# Sequence Changes in an Antibody Fv Against an ANTAR Domain-Containing Protein

The target is an ANTAR domain-containing protein from unclassified Mesorhizobium.

Target sequence: MDIQAPVRPTQQTAKELVREVLLGSQPGNTISVKATIAAVRERGHDLRETDCQLVEMIVRAASAWGLFIAFDVREA

The binder is an antibody Fv with a heavy chain (HC) and a light chain (LC), each numbered sequentially along the chain shown.

Starting binder: VH: QVQLQQPGAELVRPGASVKLSCKASGYTFTDYDINWFKQRPDQGLEWIGRIDPDDGETHYNQKFKDKAILTVDRSSSTAYMQLSSLTSEDSAVYYCTRYGVDFRHRQEVIYWGQGTSVTVSS VL: DVVMTQTPLSLPVSLGDQASISCRSSQTLVDSNGNTYLHWYLQKPGQSPKLLIYKVSNRASGVPDRFSGSGSGTDFTLKISRVEAEDLGVYFCSQRYGVPRTFGGGTKLEIK

Folding the sequences together gives this model.
Amino acid sequence: MDIQAPVRPTQQTAKELVREVLLGSQPGNTISVKATIAAVRERGHDLRETDCQLVEMIVRAASAWGLFIAFDVREA
Amino acid sequence: QVQLQQPGAELVRPGASVKLSCKASGYTFTDYDINWFKQRPDQGLEWIGRIDPDDGETHYNQKFKDKAILTVDRSSSTAYMQLSSLTSEDSAVYYCTRYGVDFRHRQEVIYWGQGTSVTVSS
Amino acid sequence: DVVMTQTPLSLPVSLGDQASISCRSSQTLVDSNGNTYLHWYLQKPGQSPKLLIYKVSNRASGVPDRFSGSGSGTDFTLKISRVEAEDLGVYFCSQRYGVPRTFGGGTKLEIK
Repeated sequence: MDIQAPVRPTQQTAKELVREVLLGSQPGNTISVKATIAAVRERGHDLRETDCQLVEMIVRAASAWGLFIAFDVREA
Repeated sequence: QVQLQQPGAELVRPGASVKLSCKASGYTFTDYDINWFKQRPDQGLEWIGRIDPDDGETHYNQKFKDKAILTVDRSSSTAYMQLSSLTSEDSAVYYCTRYGVDFRHRQEVIYWGQGTSVTVSS
Repeated sequence: DVVMTQTPLSLPVSLGDQASISCRSSQTLVDSNGNTYLHWYLQKPGQSPKLLIYKVSNRASGVPDRFSGSGSGTDFTLKISRVEAEDLGVYFCSQRYGVPRTFGGGTKLEIK
């Protein structure tokens, strides 16, 4: 049984995935950092970025796009 | 107002190197990757690679891994591509691009530089 | 590499005609979420390429509704319902599913 592996999925970067997730929001909306990270990791197989790195990307994109940000981090 | 400025032409000798510039304006340089493409009349368009201006991370088409080096200078909002060991096969127009989902347009957008025509001639 | 095959290589038309350009990929361009990473570009004489259609059928900003894209799996089509002089140039299909990104060889749309 010969199975040929498929070509690798698209080369979307973490920055591109963050932007895609945030695209569903409208200016003036408040986005959840926790939910955004979860959505990005669901779409991005094998992301190597830490949550801290993703938060930075989310903050920068949301600020540039006029979104408000809920920093809903979980206490340890 | 997004603009990617490239010099129009470069004339270089075989075996030499050339460093092509791509000056970005009209947006926050570190927010989007810069992608580079090669275009020859008989070969169409080829993707060379991309660079993240925020941390300098690169991804290359394996075909160009030993030919091209992508760098950025964040202080001048300029991306560079160095081509080495030039041959006639490297004579082409080289484009820099900004690619990604753009909130203003709410869709995937690509902005192209004007292209730099590289001519490798003895 | 994913090979992108365009037909025809040259497409002479009269103004007002419908034009149809075909693109075939050597493998599927659909990810696990159902997105199909097939794009169309137009390069007018003396200009850089411009995105026309992304993800098979979505028109880029500023692209007239006479341009439409369709297809699935490995077979894709760009249609221009009424060709205008500004539509002349070379059309490329492109995939961004596999690494490296690859392009079709181009279709030159020209007035006969």

The structures and the verdicts on binding below were all computed; none was measured.

1. The first design combined LC p.Tyr37His, LC p.Gly98Trp and LC p.Val99Lys. In the starting binder, Tyr37 lay against the target's Thr10, Val99 against its Gln11, and Gly98 only grazed its Val7 and Arg8. Following these changes, the binder was predicted to bind the target less tightly. The model could not place the new side chains reliably. One possible reason is that a bulky Trp and a charged Lys suited a site that had held two small, uncharged residues poorly. The starting binder remained the current lead.

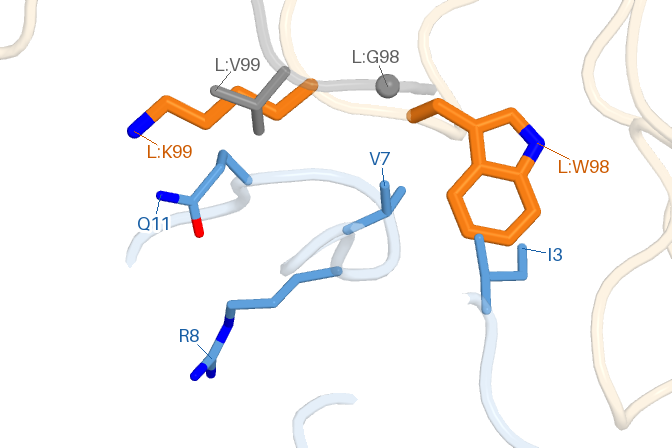
LC p.Gly98Trp and p.Val99Lys near target Ile3, Val7, Arg8 and Gln11, with the old side chains in gray, the new in orange and the target's in blue. Here and below, any dashes link polar atoms that lie close in one sampled model; the text counts only contacts that most of the models share.

2. The second design paired HC p.Val101Ile with HC p.Arg106Gly. Val101 sat against target Arg19, Leu23 and Trp65; the side chain of Arg106 hydrogen-bonded to the backbone of Leu23 and Ser25 and rested on Leu23. Relative to the current lead, the two changes were predicted to make a poorer binder of the target. No reliable placement was available, but glycine has no side chain with which to replace the arginine's contacts, which probably contributed. Neither change was kept.

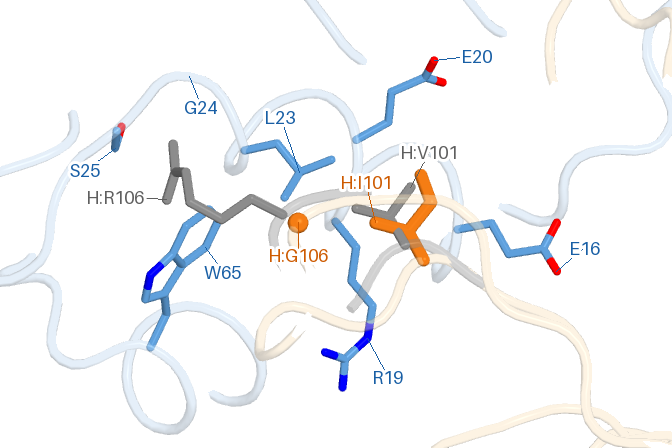
HC p.Val101Ile and p.Arg106Gly near target Glu16, Arg19, Glu20, Leu23, Gly24, Ser25 and Trp65.

3. Next came HC p.Phe103Tyr with LC p.Tyr97Ile. Phe103 stacked against target Trp65, while Tyr97 touched Pro9 and shared a backbone-to-backbone hydrogen bond with Thr10. With both changes introduced, the predicted affinity for the target held steady. Tyr103 reached Ala64 as well as Trp65. Ile97 kept only slight contact with Arg8 and Thr10, but LC Val99 now met Thr10 and LC Arg101 engaged Gln11, which may have offset the loss. The lead was unchanged.

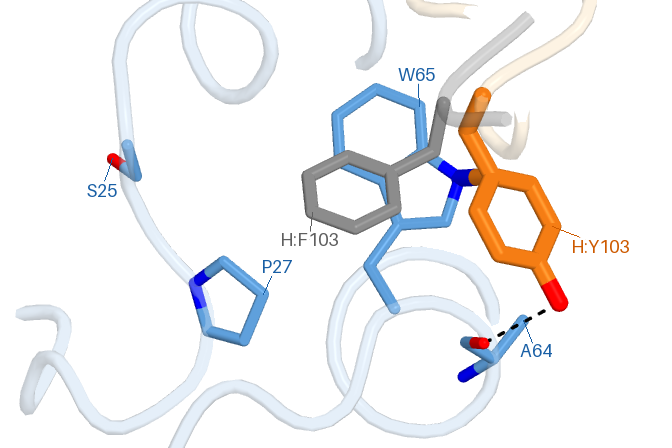
HC p.Phe103Tyr near target Ser25, Pro27, Ala64 and Trp65.

4. This design carried HC p.Asp31Gly, HC p.Asp52Trp and HC p.Arg106Lys. Asp31 formed a salt bridge with target Arg60 and a backbone hydrogen bond to Arg19; Asp52 formed a salt bridge with Lys15; Arg106 made the Leu23 and Ser25 contacts already described. Following these changes, the binder was expected to bind the target less tightly. The interface could not be placed with confidence. Removing two acids that faced basic target residues is a likely cause, though the three changes were not separated. The lead stood.

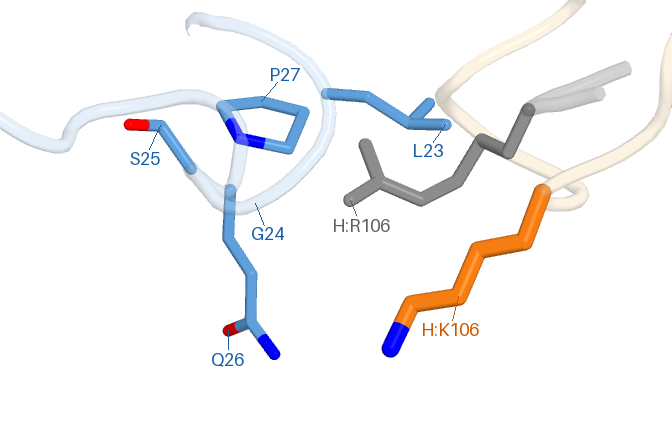
HC p.Arg106Lys, laid onto the earlier design's pose, near target Leu23, Gly24, Ser25, Gln26 and Pro27.

5. Three light-chain changes followed: LC p.Asn33Tyr, LC p.Gly98Thr and LC p.Arg101Tyr. Asn33 and Arg101 had no steady contact with the target, and Gly98 only grazed Val7 and Arg8. Relative to the current lead, these changes were predicted to make a better binder of the target. Tyr33 hydrogen-bonded to Glu42 and lay against Glu42 and Arg43, the side chain of Tyr101 hydrogen-bonded to the backbone of Gln11, and Thr98 lightly met Gln11. The larger, polar tyrosines probably helped by reaching target residues that their predecessors had not. All three changes were carried forward in the new lead.

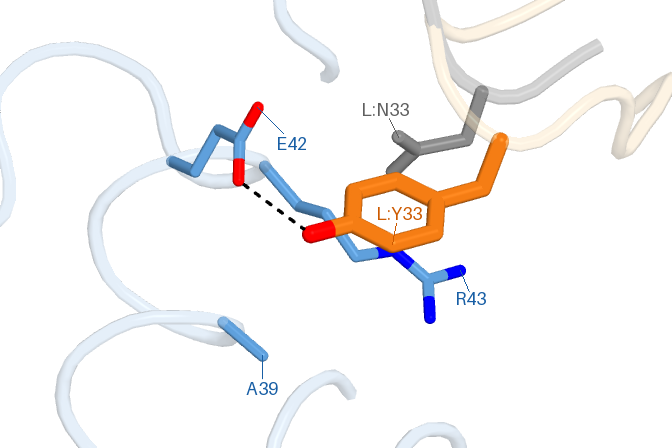
LC p.Asn33Tyr, with the old binder laid onto the new pose, near target Ala39, Glu42 and Arg43.

6. HC p.Glu57Gly and LC p.Tyr37Asn were then made together. Glu57 formed a salt bridge with target Arg48 but also sat near the like-charged Glu49. Tyr37 covered Thr10, Gln12 and Glu20 and hydrogen-bonded to Glu20. With these changes introduced, the predicted affinity for the target fell. The new contacts could not be modelled reliably. The smaller, non-aromatic Asn37 probably covered less of the target, and Gly57 could not form a salt bridge. Both changes were dropped.

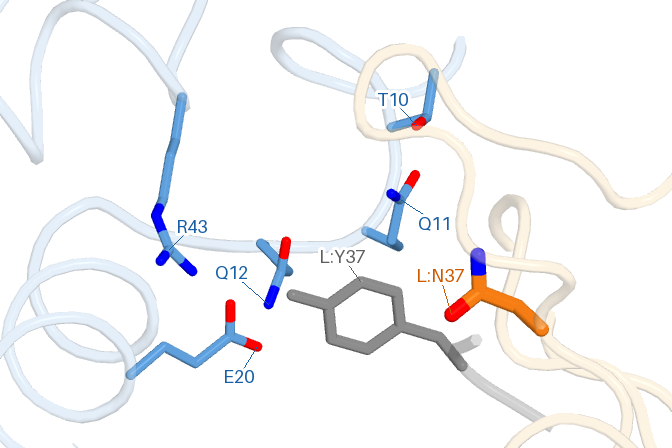
LC p.Tyr37Asn near target Thr10, Gln11, Gln12, Glu20 and Arg43.

7. The next pair was LC p.Thr28Trp and LC p.Asp31Ser. Thr28 made no steady contact; Asp31 rested on target Thr10. Following these changes, the binder was predicted to bind the target far more tightly. Trp28 still made no steady contact, and Ser31 only grazed Thr10. Elsewhere, LC Tyr33 moved onto Thr10, LC Asn35 hydrogen-bonded to Glu20 and LC Tyr97 met Pro9, while Tyr33 lost its hydrogen bond to Glu42. These modest shifts do not explain so large a gain. Both changes entered the new lead.

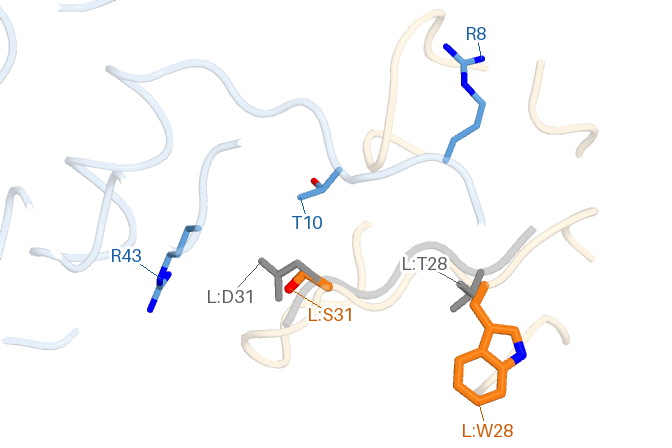
LC p.Thr28Trp and p.Asp31Ser near target Arg8, Thr10 and Arg43.

8. HC p.Tyr99Glu, HC p.Arg106Thr and LC p.Tyr97Phe were combined next. Tyr99 lightly touched target Glu16 and Arg106 lay on Pro27. Tyr97 rested on Pro9 and Thr10, its side chain hydrogen-bonded to the backbone of Arg8, and its own backbone bonded with Thr10 and Gln11. Relative to the current lead, this was predicted to be a far poorer binder of the target. Glu99 made no steady contact and Thr106 moved to Trp65. Phe97 kept hydrophobic contact with Val7, Arg8 and Pro9, but without a hydroxyl it could not keep the side-chain bond to Arg8, a plausible part of the loss. The lead was retained.

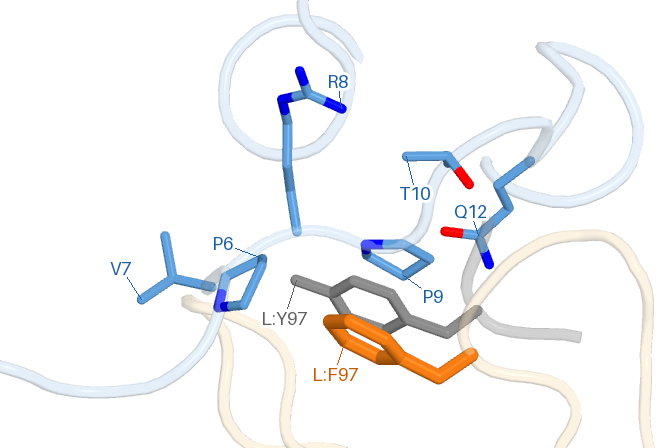
LC p.Tyr97Phe near target Pro6, Val7, Arg8, Pro9, Thr10 and Gln12.

9. Here HC p.Asp31Tyr, HC p.Tyr32Asp and LC p.Gln27Phe were introduced. Asp31 held its salt bridge with target Arg60, Tyr32 lay on Arg19, and Gln27 grazed Val7 and Arg8. With these changes introduced, the predicted affinity for the target held roughly steady. Tyr31 now covered Arg60, Asp32 formed a salt bridge with Arg19, and Phe27 rested on Pro6 and Arg8. The neighboring acid and aromatic had in effect traded partners, which may be why little changed. None of the three was adopted.

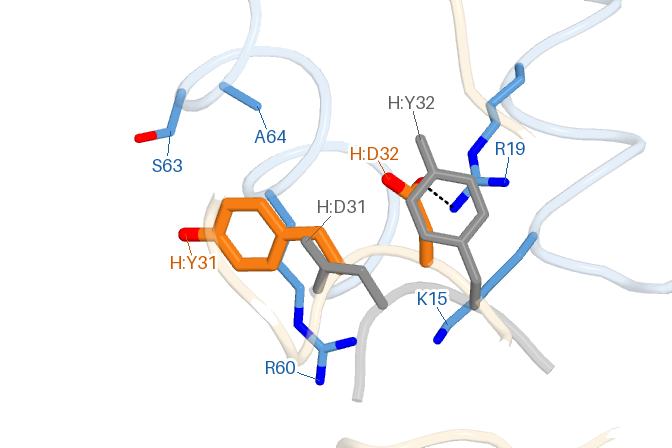
HC p.Asp31Tyr and p.Tyr32Asp near target Lys15, Arg19, Arg60, Ser63 and Ala64.

10. HC p.Val101Ile returned, this time with HC p.Arg104Gly. Val101 lay against target Arg19, Glu20 and Leu23; Arg104 had no steady contact. Following these changes, the binder was predicted to bind the target more tightly. Ile101 touched Glu16, Arg19, Glu20, Leu23 and Trp65, and its backbone hydrogen-bonded to Glu16. Gly104 still touched nothing. The extra bulk of isoleucine probably helped fill this partly hydrophobic surface, although the pair was not tested separately. Both changes were carried forward.

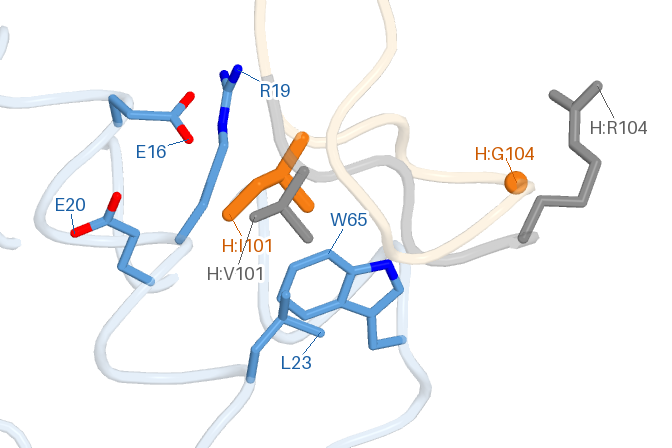
HC p.Val101Ile and p.Arg104Gly near target Glu16, Arg19, Glu20, Leu23 and Trp65.

11. HC p.Asp33Lys was joined by HC p.Glu57Asp. Asp33 lightly touched target Thr13, and Glu57 sat near the like-charged Glu49. Relative to the current lead, the changes were predicted to make a poorer binder of the target. Lys33 still only brushed Thr13, Asp57 made no steady contact, and LC Tyr97 lost its side-chain bond to the backbone of Arg8. Placing a positive charge in a loop that faces basic target residues may have been unfavorable. The lead did not change.

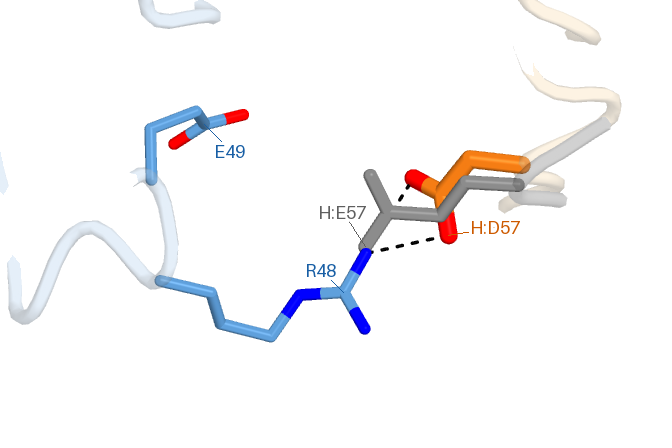
HC p.Glu57Asp near target Arg48 and Glu49.

12. HC p.Asp54Tyr and LC p.Tyr37Pro followed. Asp54 formed a salt bridge with target Lys15, while Tyr37 covered Gln12 and Glu20 and hydrogen-bonded to Glu20. With these changes introduced, the predicted affinity for the target fell sharply. The whole pose shifted. Tyr54 reached Glu56 and Arg60, but Pro37 made no steady contact and HC Ile101 lost its hold on Glu16. Proline has neither the aromatic ring nor the hydroxyl of tyrosine, a likely share of the cost. Both changes were rejected.

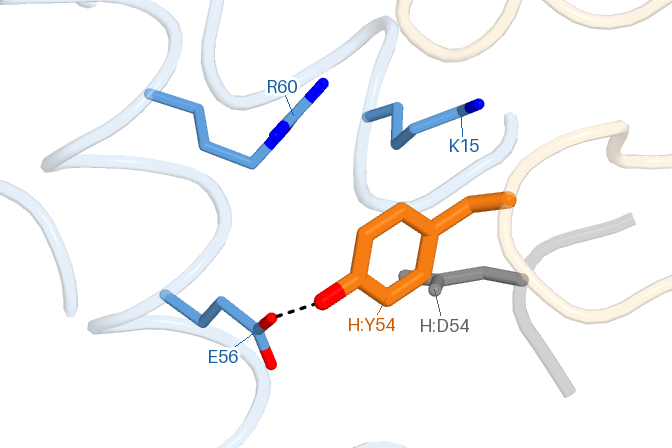
HC p.Asp54Tyr near target Lys15, Glu56 and Arg60.

13. HC p.Gly104Glu was combined with LC p.Tyr33Asn, which restored the starting residue at position 33. Gly104 touched nothing steadily; Tyr33 lay on target Thr10 and Arg43. Following these changes, the binder was expected to bind the target far less tightly. Glu104 found no steady partner. Asn33 kept Arg43 and hydrogen-bonded to Glu20, but no longer covered Thr10, perhaps because it is smaller. HC Asp54 also lost its salt bridge with Lys15, and HC Ile101 its contacts with Glu16. The lead was kept.

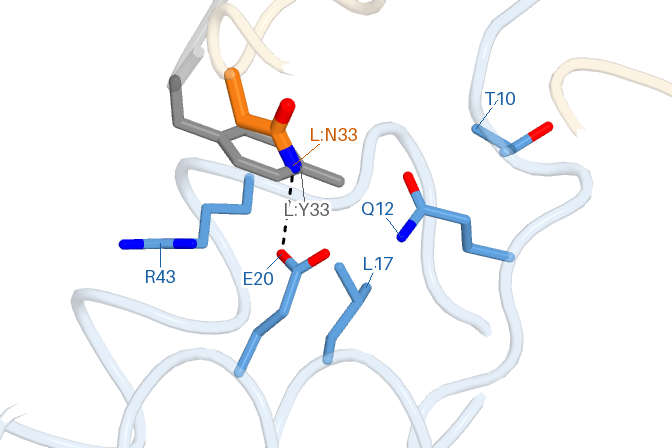
LC p.Tyr33Asn near target Thr10, Gln12, Leu17, Glu20 and Arg43.

14. HC p.Tyr32Trp and HC p.Asp33Pro altered adjacent residues. Each original side chain made only slight contact, Tyr32 with target Arg19 and Asp33 with Thr13. Relative to the current lead, the pair was predicted to make a far poorer binder of the target. No dependable placement emerged, and the slight contacts of the original residues do not explain so large a drop. Neither change was kept.

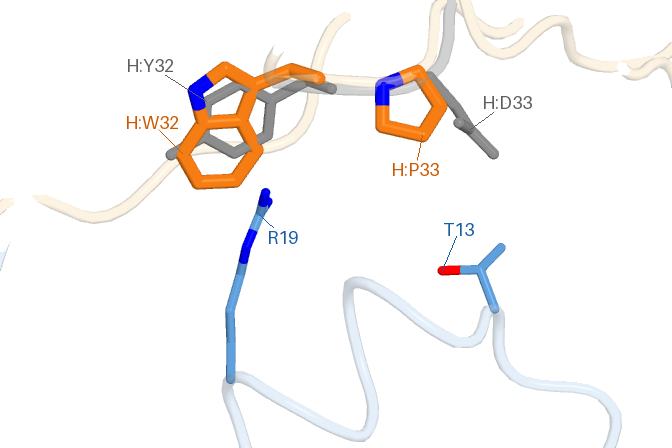
HC p.Tyr32Trp and p.Asp33Pro, laid onto the earlier design's pose, near target Thr13 and Arg19.

15. This design held LC p.Tyr33Ser, LC p.Tyr97Leu and LC p.Thr98Gly. Tyr33 lay on target Thr10 and Arg43; Tyr97 covered Arg8, Pro9 and Thr10 and hydrogen-bonded through its side chain to the backbone of Arg8; Thr98 hydrogen-bonded to Gln11. With these changes introduced, the predicted affinity for the target fell. Ser33 kept only Arg43, Leu97 kept Thr10 and some backbone bonds, and Gly98 merely grazed Gln11. Losing two aromatic, hydroxyl-bearing side chains probably mattered. The lead stayed in place.

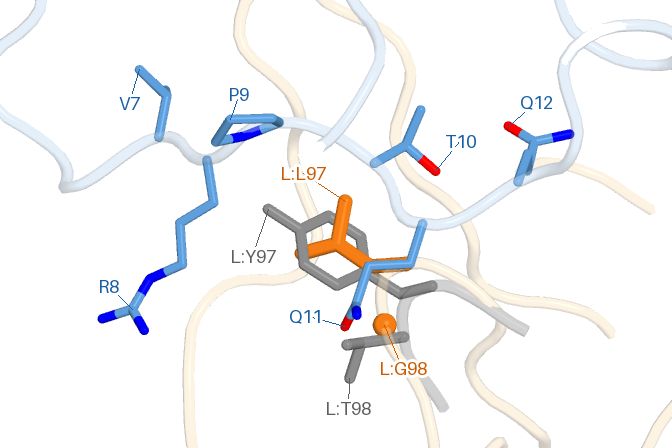
LC p.Tyr97Leu and p.Thr98Gly near target Val7, Arg8, Pro9, Thr10, Gln11 and Gln12.

16. LC p.Gln27Trp and LC p.Val99Gln were tried together. Gln27 rested on target Val7, and the backbone of Val99 hydrogen-bonded to Gln11. Following these changes, the binder was predicted to bind the target about as tightly as the current lead. Trp27 moved to Arg8, and Gln99 kept the same backbone bond. That bond does not depend on the side chain, which may explain the tolerance at position 99. The changes were not carried forward.

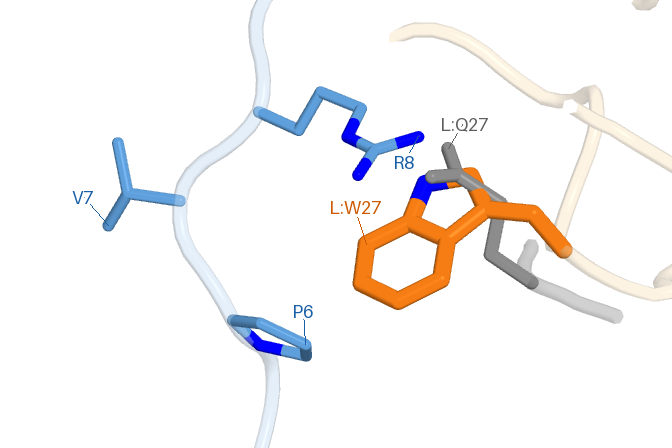
LC p.Gln27Trp near target Pro6, Val7 and Arg8.

17. HC p.Asp31Asn, LC p.Tyr33Leu and LC p.Tyr37Leu were introduced together. Asp31 formed a salt bridge with target Arg60 and a backbone hydrogen bond to Arg19; Tyr33 lay on Thr10 and Arg43; Tyr37 covered Gln12 and Glu20 and hydrogen-bonded to Glu20. Relative to the current lead, this was predicted to be a far poorer binder of the target. Asn31 replaced the salt bridge with a hydrogen bond, Leu33 lay on Glu20 and Arg43, and Leu37 touched nothing steadily. The loss of a charge and two polar aromatics probably contributed. The lead was unchanged.

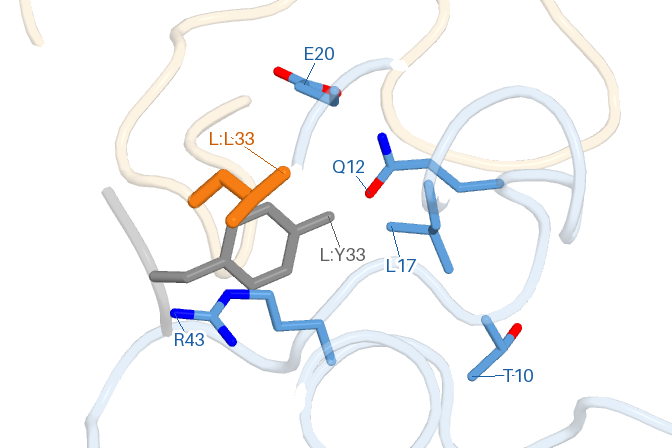
LC p.Tyr33Leu near target Thr10, Gln12, Leu17, Glu20 and Arg43.

The best design overall was therefore the lead set by the tenth design. It carried HC p.Val101Ile and p.Arg104Gly with LC p.Thr28Trp, p.Asp31Ser, p.Asn33Tyr, p.Gly98Thr and p.Arg101Tyr, and was predicted to bind far more tightly than the starting binder.

Final binder: VH: QVQLQQPGAELVRPGASVKLSCKASGYTFTDYDINWFKQRPDQGLEWIGRIDPDDGETHYNQKFKDKAILTVDRSSSTAYMQLSSLTSEDSAVYYCTRYGIDFGHRQEVIYWGQGTSVTVSS VL: DVVMTQTPLSLPVSLGDQASISCRSSQWLVSSYGNTYLHWYLQKPGQSPKLLIYKVSNRASGVPDRFSGSGSGTDFTLKISRVEAEDLGVYFCSQRYTVPYTFGGGTKLEIK

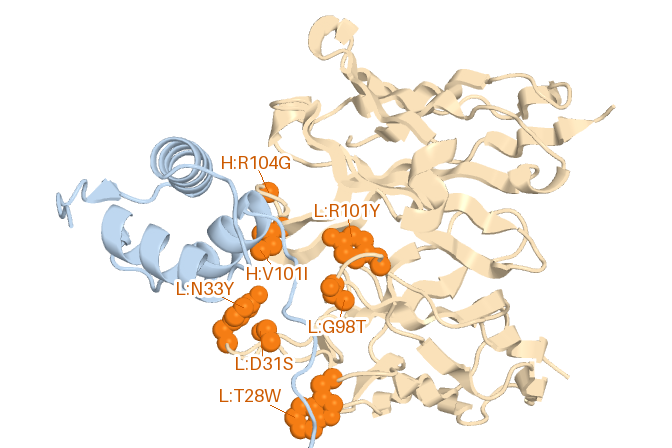
The whole final complex, with the target in pale blue, the binder in pale orange and the side chains that differ from the start as orange spheres.

What this target wants from a binder, as far as the predictions go, is acidic residues for its basic patch and tyrosines for the surface around Thr10 and Glu20. In the heavy chain, Asp31, Asp52 and Asp54 faced target Lys15 and Arg 60, and the designs that replaced them mostly fared worse. The exception moved an acid from position 31 to 32, so the predictions favored keeping negative charge in that loop. Lys or Pro at position 33 appeared only in poorer designs.

HC position 101 favored a branched hydrophobic residue against Arg19, Leu23 and Trp65. Isoleucine appeared in one poorer and one better design, so its benefit depended on its companions or was not its own. Position 103 accepted Phe or Tyr beside Trp65. Arg106 was best left alone, since Gly, Lys and Thr all came with losses, though never by themselves. At position 104, Gly accompanied a gain and Glu a large loss.

In the light chain, Tyr37 was the most consistent requirement: His, Asn, Pro and Leu each arrived in a poorer design. Tyr33 was favored over Asn, Ser and Leu. Tyr97 was generally favored, although Ile was tolerated in the starting binder. Thr98 looked preferable to Gly or Trp. Positions 27 and 99 were more permissive, but Lys99 appeared in a poorer design. Because every design combined changes, these preferences remain provisional.